# Designing a nanobody against a DUF6160 protein

The target is a DUF6160 domain-containing protein from Marinobacteraceae, and the sequence used here may cover just one domain.

Target sequence: MKGLKKIALATAVAAMPFAAHADLKALDDTAMGNVTGQAGVTIELETQVSIGTFTYTDEGSFNVNDIVLGGSGVAGGPGTNLLDDLYIDIDVEADGDAVIHVGSISGAPIDWGMTAGSMELVAADGSESTTLVSNLSGWGNLGQLDIRVDTATDELQLDVLFNVVDMDFDVEFLGVGIRDMAIYGAGYIAAPSAATAFAYADVHVYKGDGLGASTMTDVLRIDIADISMDVSIGAIEIGGTSIGSIAMQNLTISDTTLAVYGHD

The site spans strands and neighboring loops. The strands present acidic residues (Asp91, Glu93, Asp146, Asp159), other polar ones (His101, Gln144, Arg148, Gln157), and Val99, Gly143, Leu161 and Tyr200. The loops are largely nonpolar, with Gly107, Ala108 and Pro109 in one and Ala194, Ala195, Ala197 and Phe198 in another.

The binder is a 120-residue nanobody with three variable loops, CDR1 to CDR3. Residues are numbered sequentially along each chain, not by an antibody scheme.

Starting design: QVQLQESGGGLVQPGGSLRLSCTASESILNLIAMGWYRQISGKERELVARIRVRIGYTDYSDSVKGRFTITRDNTKNTVYLQMNSLKRGDTAVYYCNAKYETLLGEQDIWGQGTQVTVSS

In silico complex, binder last:
């Protein structure tokens, strides 16, 4: 469960910086300020992103190598390698709230794909390393992504409709292969249809106090207001042989709060 | 099957107010928007007001801006249309709409319609 939540959250968070960065530049444009009715800005985007190495360093390091993000073709899906057919609408409402909508230009869902060669832990002096994950490859569809910065409550609200059609990876240090992982809407496993094909997530991010008896203040809070999906794994492989499959029907996460801060 | 139930229509004098409501029979997991369209006699159905259901972004036709307000009760699968300063030209059948995302694109669910009549 923790790995799937972190992967899904990381995917949603990874998409936000590109949209937010472009949004801020567009909002500063004086020409857009002269548009009658303050209609906001639309950005049409076609892209493929490659990152040779992503590194998080504490005393040792966590590396993700050979990252590619694009259309579903990046991971062997039916589309091209280009993440395309999307627009980004950016509005600032009368109360000062920023509203961002990512949707499809054609009206069809937006296919995406991603790969990563490896994820590894490395000792501070570089003398030892452990590969946690290798050969990550997956593709799916984005139905919609909606983002609000609520100025009355000072929070970021994220709402996404998505699926994962096929994802594969190796848990390298354990010799375990995950095959044909899929994430769809609740009820999809029992009755596959175009209408049940999307999972959804509703997440709020803000600043607040630690939980319960914690004395921490001004920490990052993340509320999972609603996550709803069906999850399946077609095979779990050990030694090249499947030991079985997993299905989680009607997975719901709600009323969940995280408080996140650094420690010494 | 999800069904939409409208209520709140009726007869009102010019300058009066009405509040329409629309309730979905069950939660729609892939719901992206709810709102109202209207059909004025002899014309095609037109958008009146729409709200994106989770983040609350609203759209209005120019003819109703400033007079009509759409809101949603997140806990009850219900949207409301507050119609103020009604005019004879607002006379129409008002249809609730729910829009949801599928692999085949956006799809619509429609209510049966409720009559709003503005006359003296």

Every structure and outcome here is a computer prediction of the interface, and none comes from an experiment. The starting design cannot be placed on the target with confidence. Each variant is made from the best design so far and compared with it.

## E101D

Shortening the binder's CDR3 Glu101 to aspartate ranks worse than the start. The substitution keeps the negative charge and removes one methylene group. Neither design has a dependable binding position, so contacts cannot explain the drop.

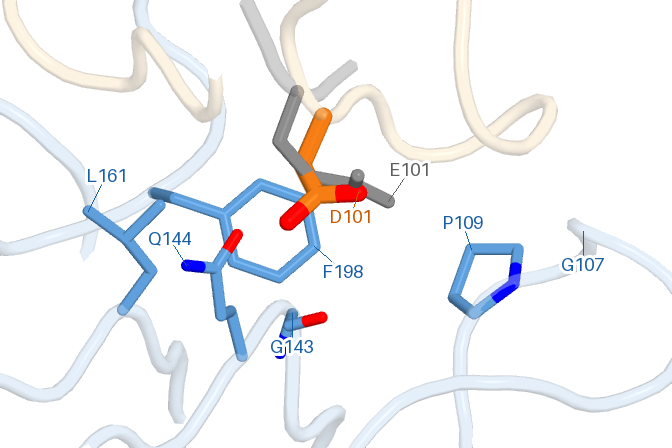
E101D near target Pro109, Gly143 and Phe198, with the old side chain gray, the new one orange and target residues blue. In every panel, a dashed line is a polar contact in that particular model; the description keeps to bonds found in a majority of the models.

## T102M

With methionine in place of CDR3 Thr102, predicted binding is reduced. A small, branched, polar side chain becomes long and nonpolar, but the complex remains too uncertain to show why that is unfavorable.

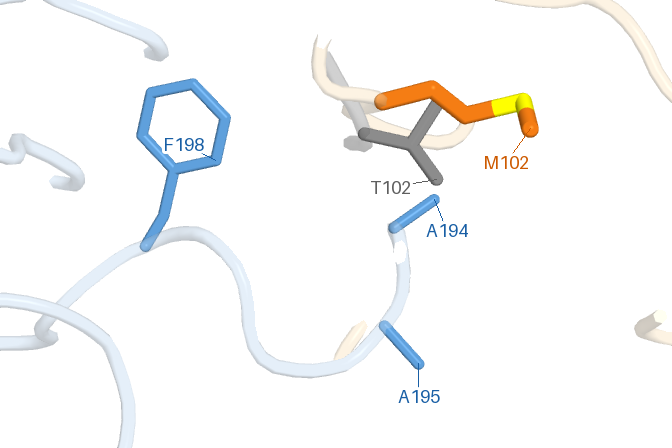
T102M with target Ala194, Ala195 and Phe198.

## D59T

Replacing CDR2 Asp59 with threonine scores above the start, and this variant becomes the best design so far. The nanobody now has a position that can be interpreted, although Thr59 itself only grazes target Thr36. So faint a contact hardly explains the gain. Removing a negative charge may ease the approach to an acidic target.

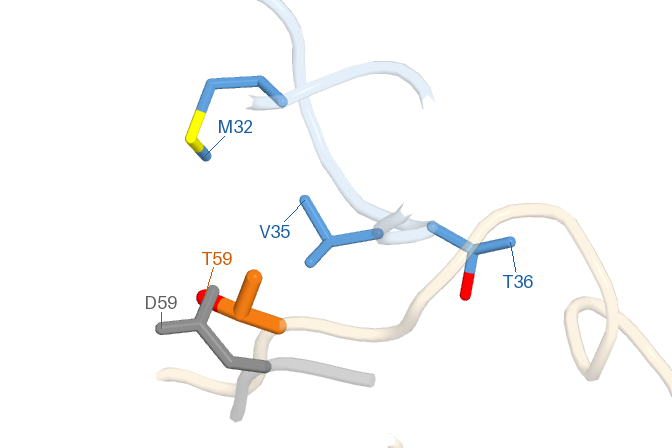
D59T with target Met32, Val35 and Thr36.

## G56L and L103W

Computed binding goes down when CDR2 Gly56 becomes leucine and CDR3 Leu103 becomes tryptophan, so neither is kept. Gly56 lightly brushes target Arg148. Leu103 rests against target Ala194 and Ala197 and shares a backbone hydrogen bond with Ala194.

After both side chains grow, the placement is no longer reliable. Leucine may restrict a turn that needs glycine's flexibility, or tryptophan may crowd the alanine loop, but the pair cannot separate these possibilities.

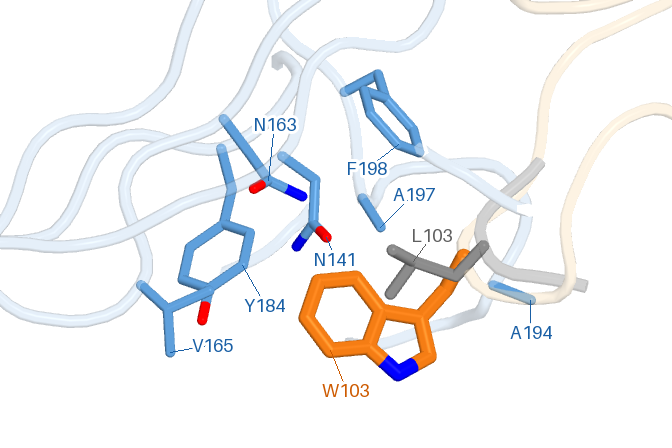
L103W with target Ala194, Ala197 and Phe198.

## N30D

Changing CDR1 Asn30 to aspartate is predicted to destabilize the complex greatly. Asn30 lies against target Leu161 and hydrogen bonds to the backbone of Ala195, whereas the Asp30 variant has no clear binding position.

The two side chains are almost the same shape, which points to chemistry as the cause. Aspartate lacks the amide's hydrogen bond donor and would bring a charge next to a nonpolar leucine.

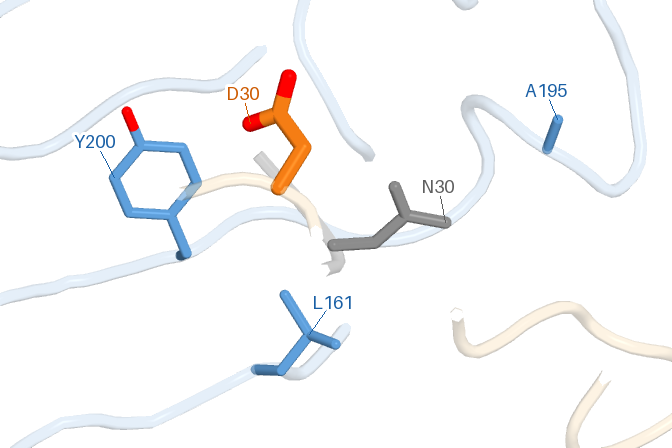
N30D with target Leu161, Ala195 and Tyr200.

## I32L

Leucine at CDR1 position 32 scores below the original isoleucine. Ile32 sits against target Gln144, and with Leu32 the arrangement of the complex becomes uncertain. Moving a side-chain branch may disturb the fit in this design, though there are no new contacts to confirm it.

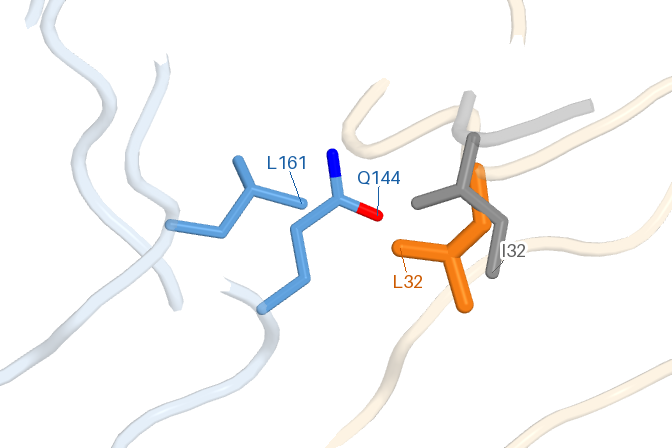
I32L with target Gln144 and Leu161.

## I32D

Aspartate at the same position ranks far worse than the best design so far. Again the contact between Ile32 and target Gln144 gives way to an uncertain placement. The penalty is larger than for leucine, plausibly because aspartate both removes nonpolar surface and brings a negative charge toward the strand carrying target Asp146.

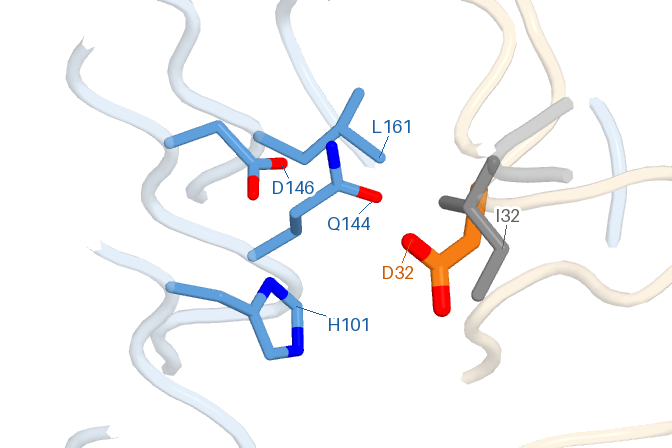
I32D with target His101, Gln144, Asp146 and Leu161.

## E101M

Predicted binding is greatly improved when CDR3 Glu101 becomes methionine, and the substitution is carried forward alongside D59T. Glu101 contacts target Gly143 and Phe198, neither of which offers a countercharge. Met101 keeps both contacts and also reaches Ala108 and Pro109. A flexible, uncharged chain probably suits this nonpolar patch better than a carboxylate, consistent with aspartate's failure to help.

The rest of the interface adjusts too. Binder Asn30 meets target Tyr200, binder Arg52 settles against Asp146, and binder Arg54 hydrogen bonds to Gln144. In exchange, binder Thr102 leaves target Ala195, and binder Leu103 loses its contact and backbone hydrogen bond with Ala194.

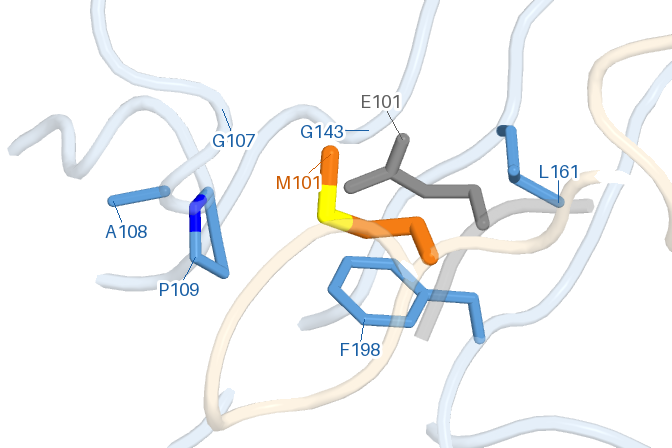
E101M with target Ala108, Pro109, Gly143 and Phe198.

## M101L and L104S

Leucine for Met101 together with serine for Leu104, both in CDR3, sends computed binding sharply down. Met101 spans target Ala108, Pro109, Gly143 and Phe198, while Leu104 has no consistent partner on the target. The new variant cannot be positioned with confidence.

Branched leucine may lack methionine's reach. However, Leu104 could support the loop's shape without touching the target, so either substitution could be responsible.

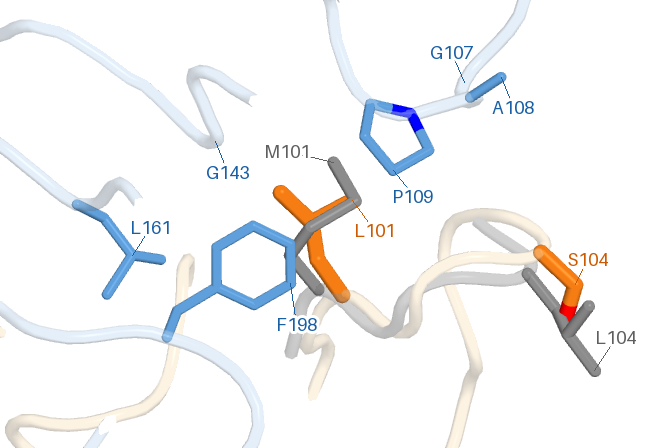
M101L and L104S with target Ala108, Pro109, Gly143 and Phe198.

## Y57M

Swapping CDR2 Tyr57 for methionine ranks worse. Tyr57 hydrogen bonds to target Asp91 and lies against Glu93 and Val99, but Met57 retains only the Val99 contact. Nearby, binder Arg52 loses its contact and salt bridge with target Asp146, and binder Ile55 no longer rests against Arg148.

This acidic part of the site seems to prefer a ring that can donate a hydrogen bond, which may also steady the rest of CDR2.

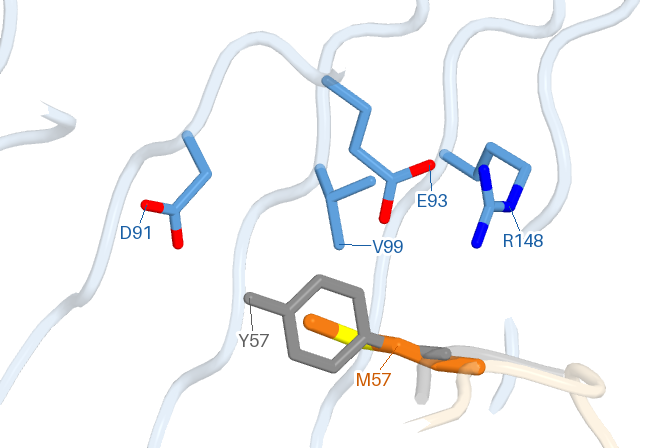
Y57M with target Asp91, Glu93, Val99 and Arg148.

## T102Y

Tyrosine in place of CDR3 Thr102 is predicted to destabilize the complex. Both side chains contact target Ala194, so the larger ring finds no additional partner, and the nanobody shifts on the target.

Binder Asn30 trades target Tyr200 for Ala195. Binder Arg52 no longer sits snugly against Asp146, and binder Arg54 loses its hydrogen bond to Gln144. Taken with T102M, this suggests that extra bulk at position 102 is unhelpful.

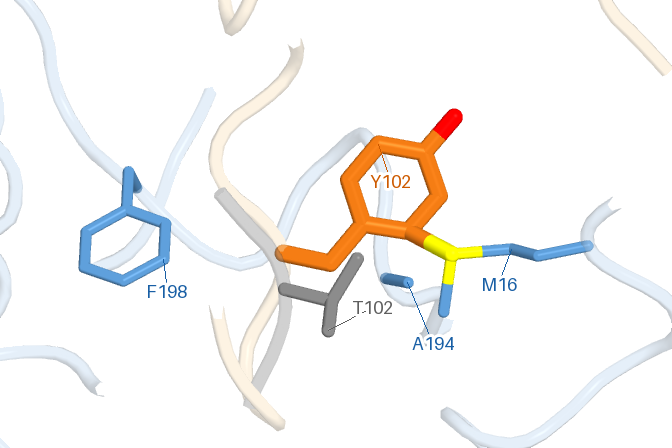
T102Y with target Ala194 and Phe198, the old binder overlaid on the new pose.

## I32A and Y57F

Combining alanine at CDR1 position 32 with phenylalanine at CDR2 position 57 scores far below the best design so far. Ile32 now makes only light contact with target Gln144 and Leu161, and Ala32 just grazes Gln144. Phe57, lacking tyrosine's hydroxyl, loses the hydrogen bond to target Asp91 and the Glu93 contact. It keeps Val99 and meets Asp146 and Arg148.

Binder Ile55 gains a contact with target Asp159 but loses its backbone hydrogen bond to Arg148. Binder Arg54's bond to Gln144 and binder Met101's contact with Ala108 also go. The result fits a need for a donor at position 57, although the smaller residue at 32 may share the blame.

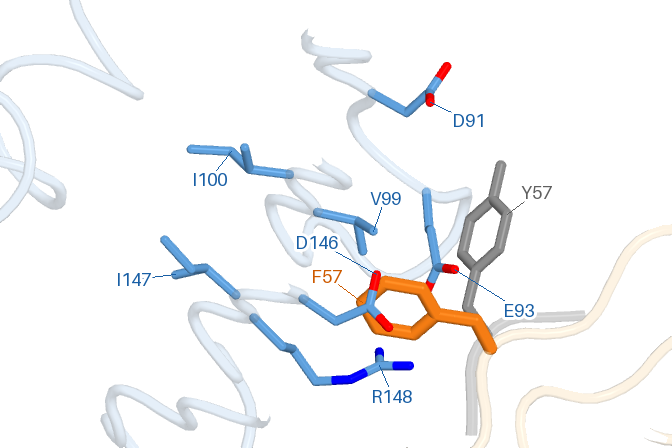
Y57F with target Asp91, Glu93, Val99, Asp146 and Arg148.

## I32L and Y57H

Computed binding goes up with leucine at position 32 and histidine at position 57, and both are carried forward. Where Ile32 only brushes target Gln144 and Leu161, Leu32 rests against Gln144 and hydrogen bonds to it through the backbone. His57 keeps tyrosine's contacts with target Glu93 and Val99 and hydrogen bonds to Glu93 instead of Asp91. Binder Arg54 gives up its bond to Gln144.

Histidine preserves both a ring and a donor, which probably suits these acidic neighbors. Yet neither substitution can take sole credit. I32L alone ranks worse in the earlier design, so its effect may depend on His57 or Met101, or histidine may be offsetting its cost.

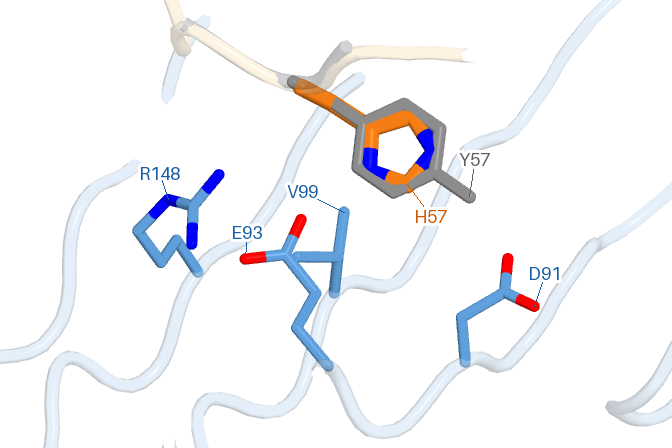
Y57H with target Asp91, Glu93, Val99 and Arg148.

## L103P

Predicted binding is essentially unchanged when CDR3 Leu103 becomes proline, and the substitution is not adopted. Leu103 touches target Ala197 and Phe198, while Pro103 reaches only Ala197. Either the Phe198 contact contributes little, or a stiffer loop makes up for its loss.

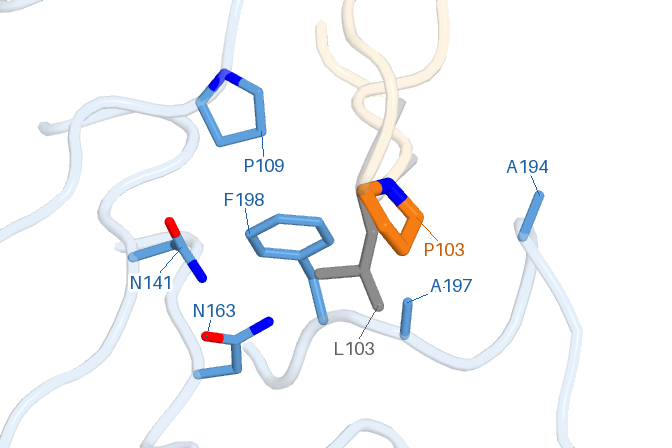
L103P with target Ala194, Ala197 and Phe198.

## L29P

Proline for CDR1 Leu29 ranks about level with the best design so far and is not kept. Leu29 lies against target Tyr200, whereas Pro29 only skims Ala195, and the nanobody shifts.

Binder Asn30 moves from target Tyr200 to Leu161, and binder Leu104 reaches Ala194. Binder Leu32 loses its backbone hydrogen bond to Gln144, and binder Arg52 fits less closely against Asp146. These gains and losses appear to balance.

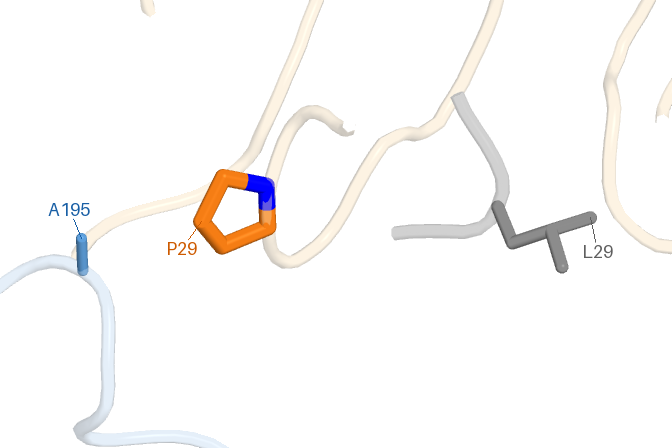
L29P with target Ala195, the old binder overlaid on the new pose.

## The final design

The best design overall carries I32L, Y57H, D59T and E101M. It ranks far better than the start, although confidence in its predicted interface is only moderate.

Final sequence: QVQLQESGGGLVQPGGSLRLSCTASESILNLLAMGWYRQISGKERELVARIRVRIGHTTYSDSVKGRFTITRDNTKNTVYLQMNSLKRGDTAVYYCNAKYMTLLGEQDIWGQGTQVTVSS

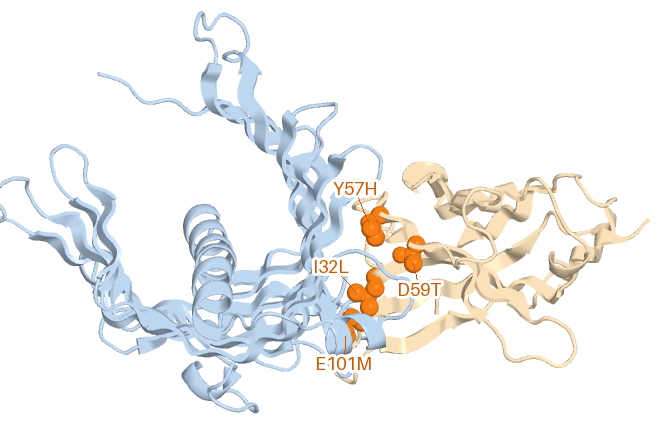
The final complex, with the target pale blue, the binder pale orange and the side chains that differ from the start as orange spheres.

## What this target wants from a binder

At the nonpolar loops, the predictions favor a long, flexible, uncharged side chain at binder position 101. Methionine there reaches target Ala108, Pro109, Gly143 and Phe198 and gives the largest computed gain. Beside it, small Thr102 suits target Ala194, and position 103 accepts leucine or proline against Ala197. Binder Glu106 adds a backbone hydrogen bond with target Gly107.

On the acidic strands, the predictions favor a hydrogen-bonding ring, histidine or tyrosine, at binder position 57. Binder Arg52 forms a salt bridge with target Asp146 and a hydrogen bond with target His101. Binder Arg54 pairs with Asp159, and binder Ile55 lies across Asp146, Arg148 and Gln157. These three positions are never varied, so their importance is inferred from contacts alone.

In CDR1, the favored pattern is neutral Asn30 against target Tyr200 and a sizeable aliphatic residue at position 32 against Gln144. Leu29 also meets Tyr200 but can give way to proline.

The predictions disfavor acidic side chains at binder positions 30, 32, 59 and 101, added bulk at 102, and a side chain at 57 that cannot donate a hydrogen bond.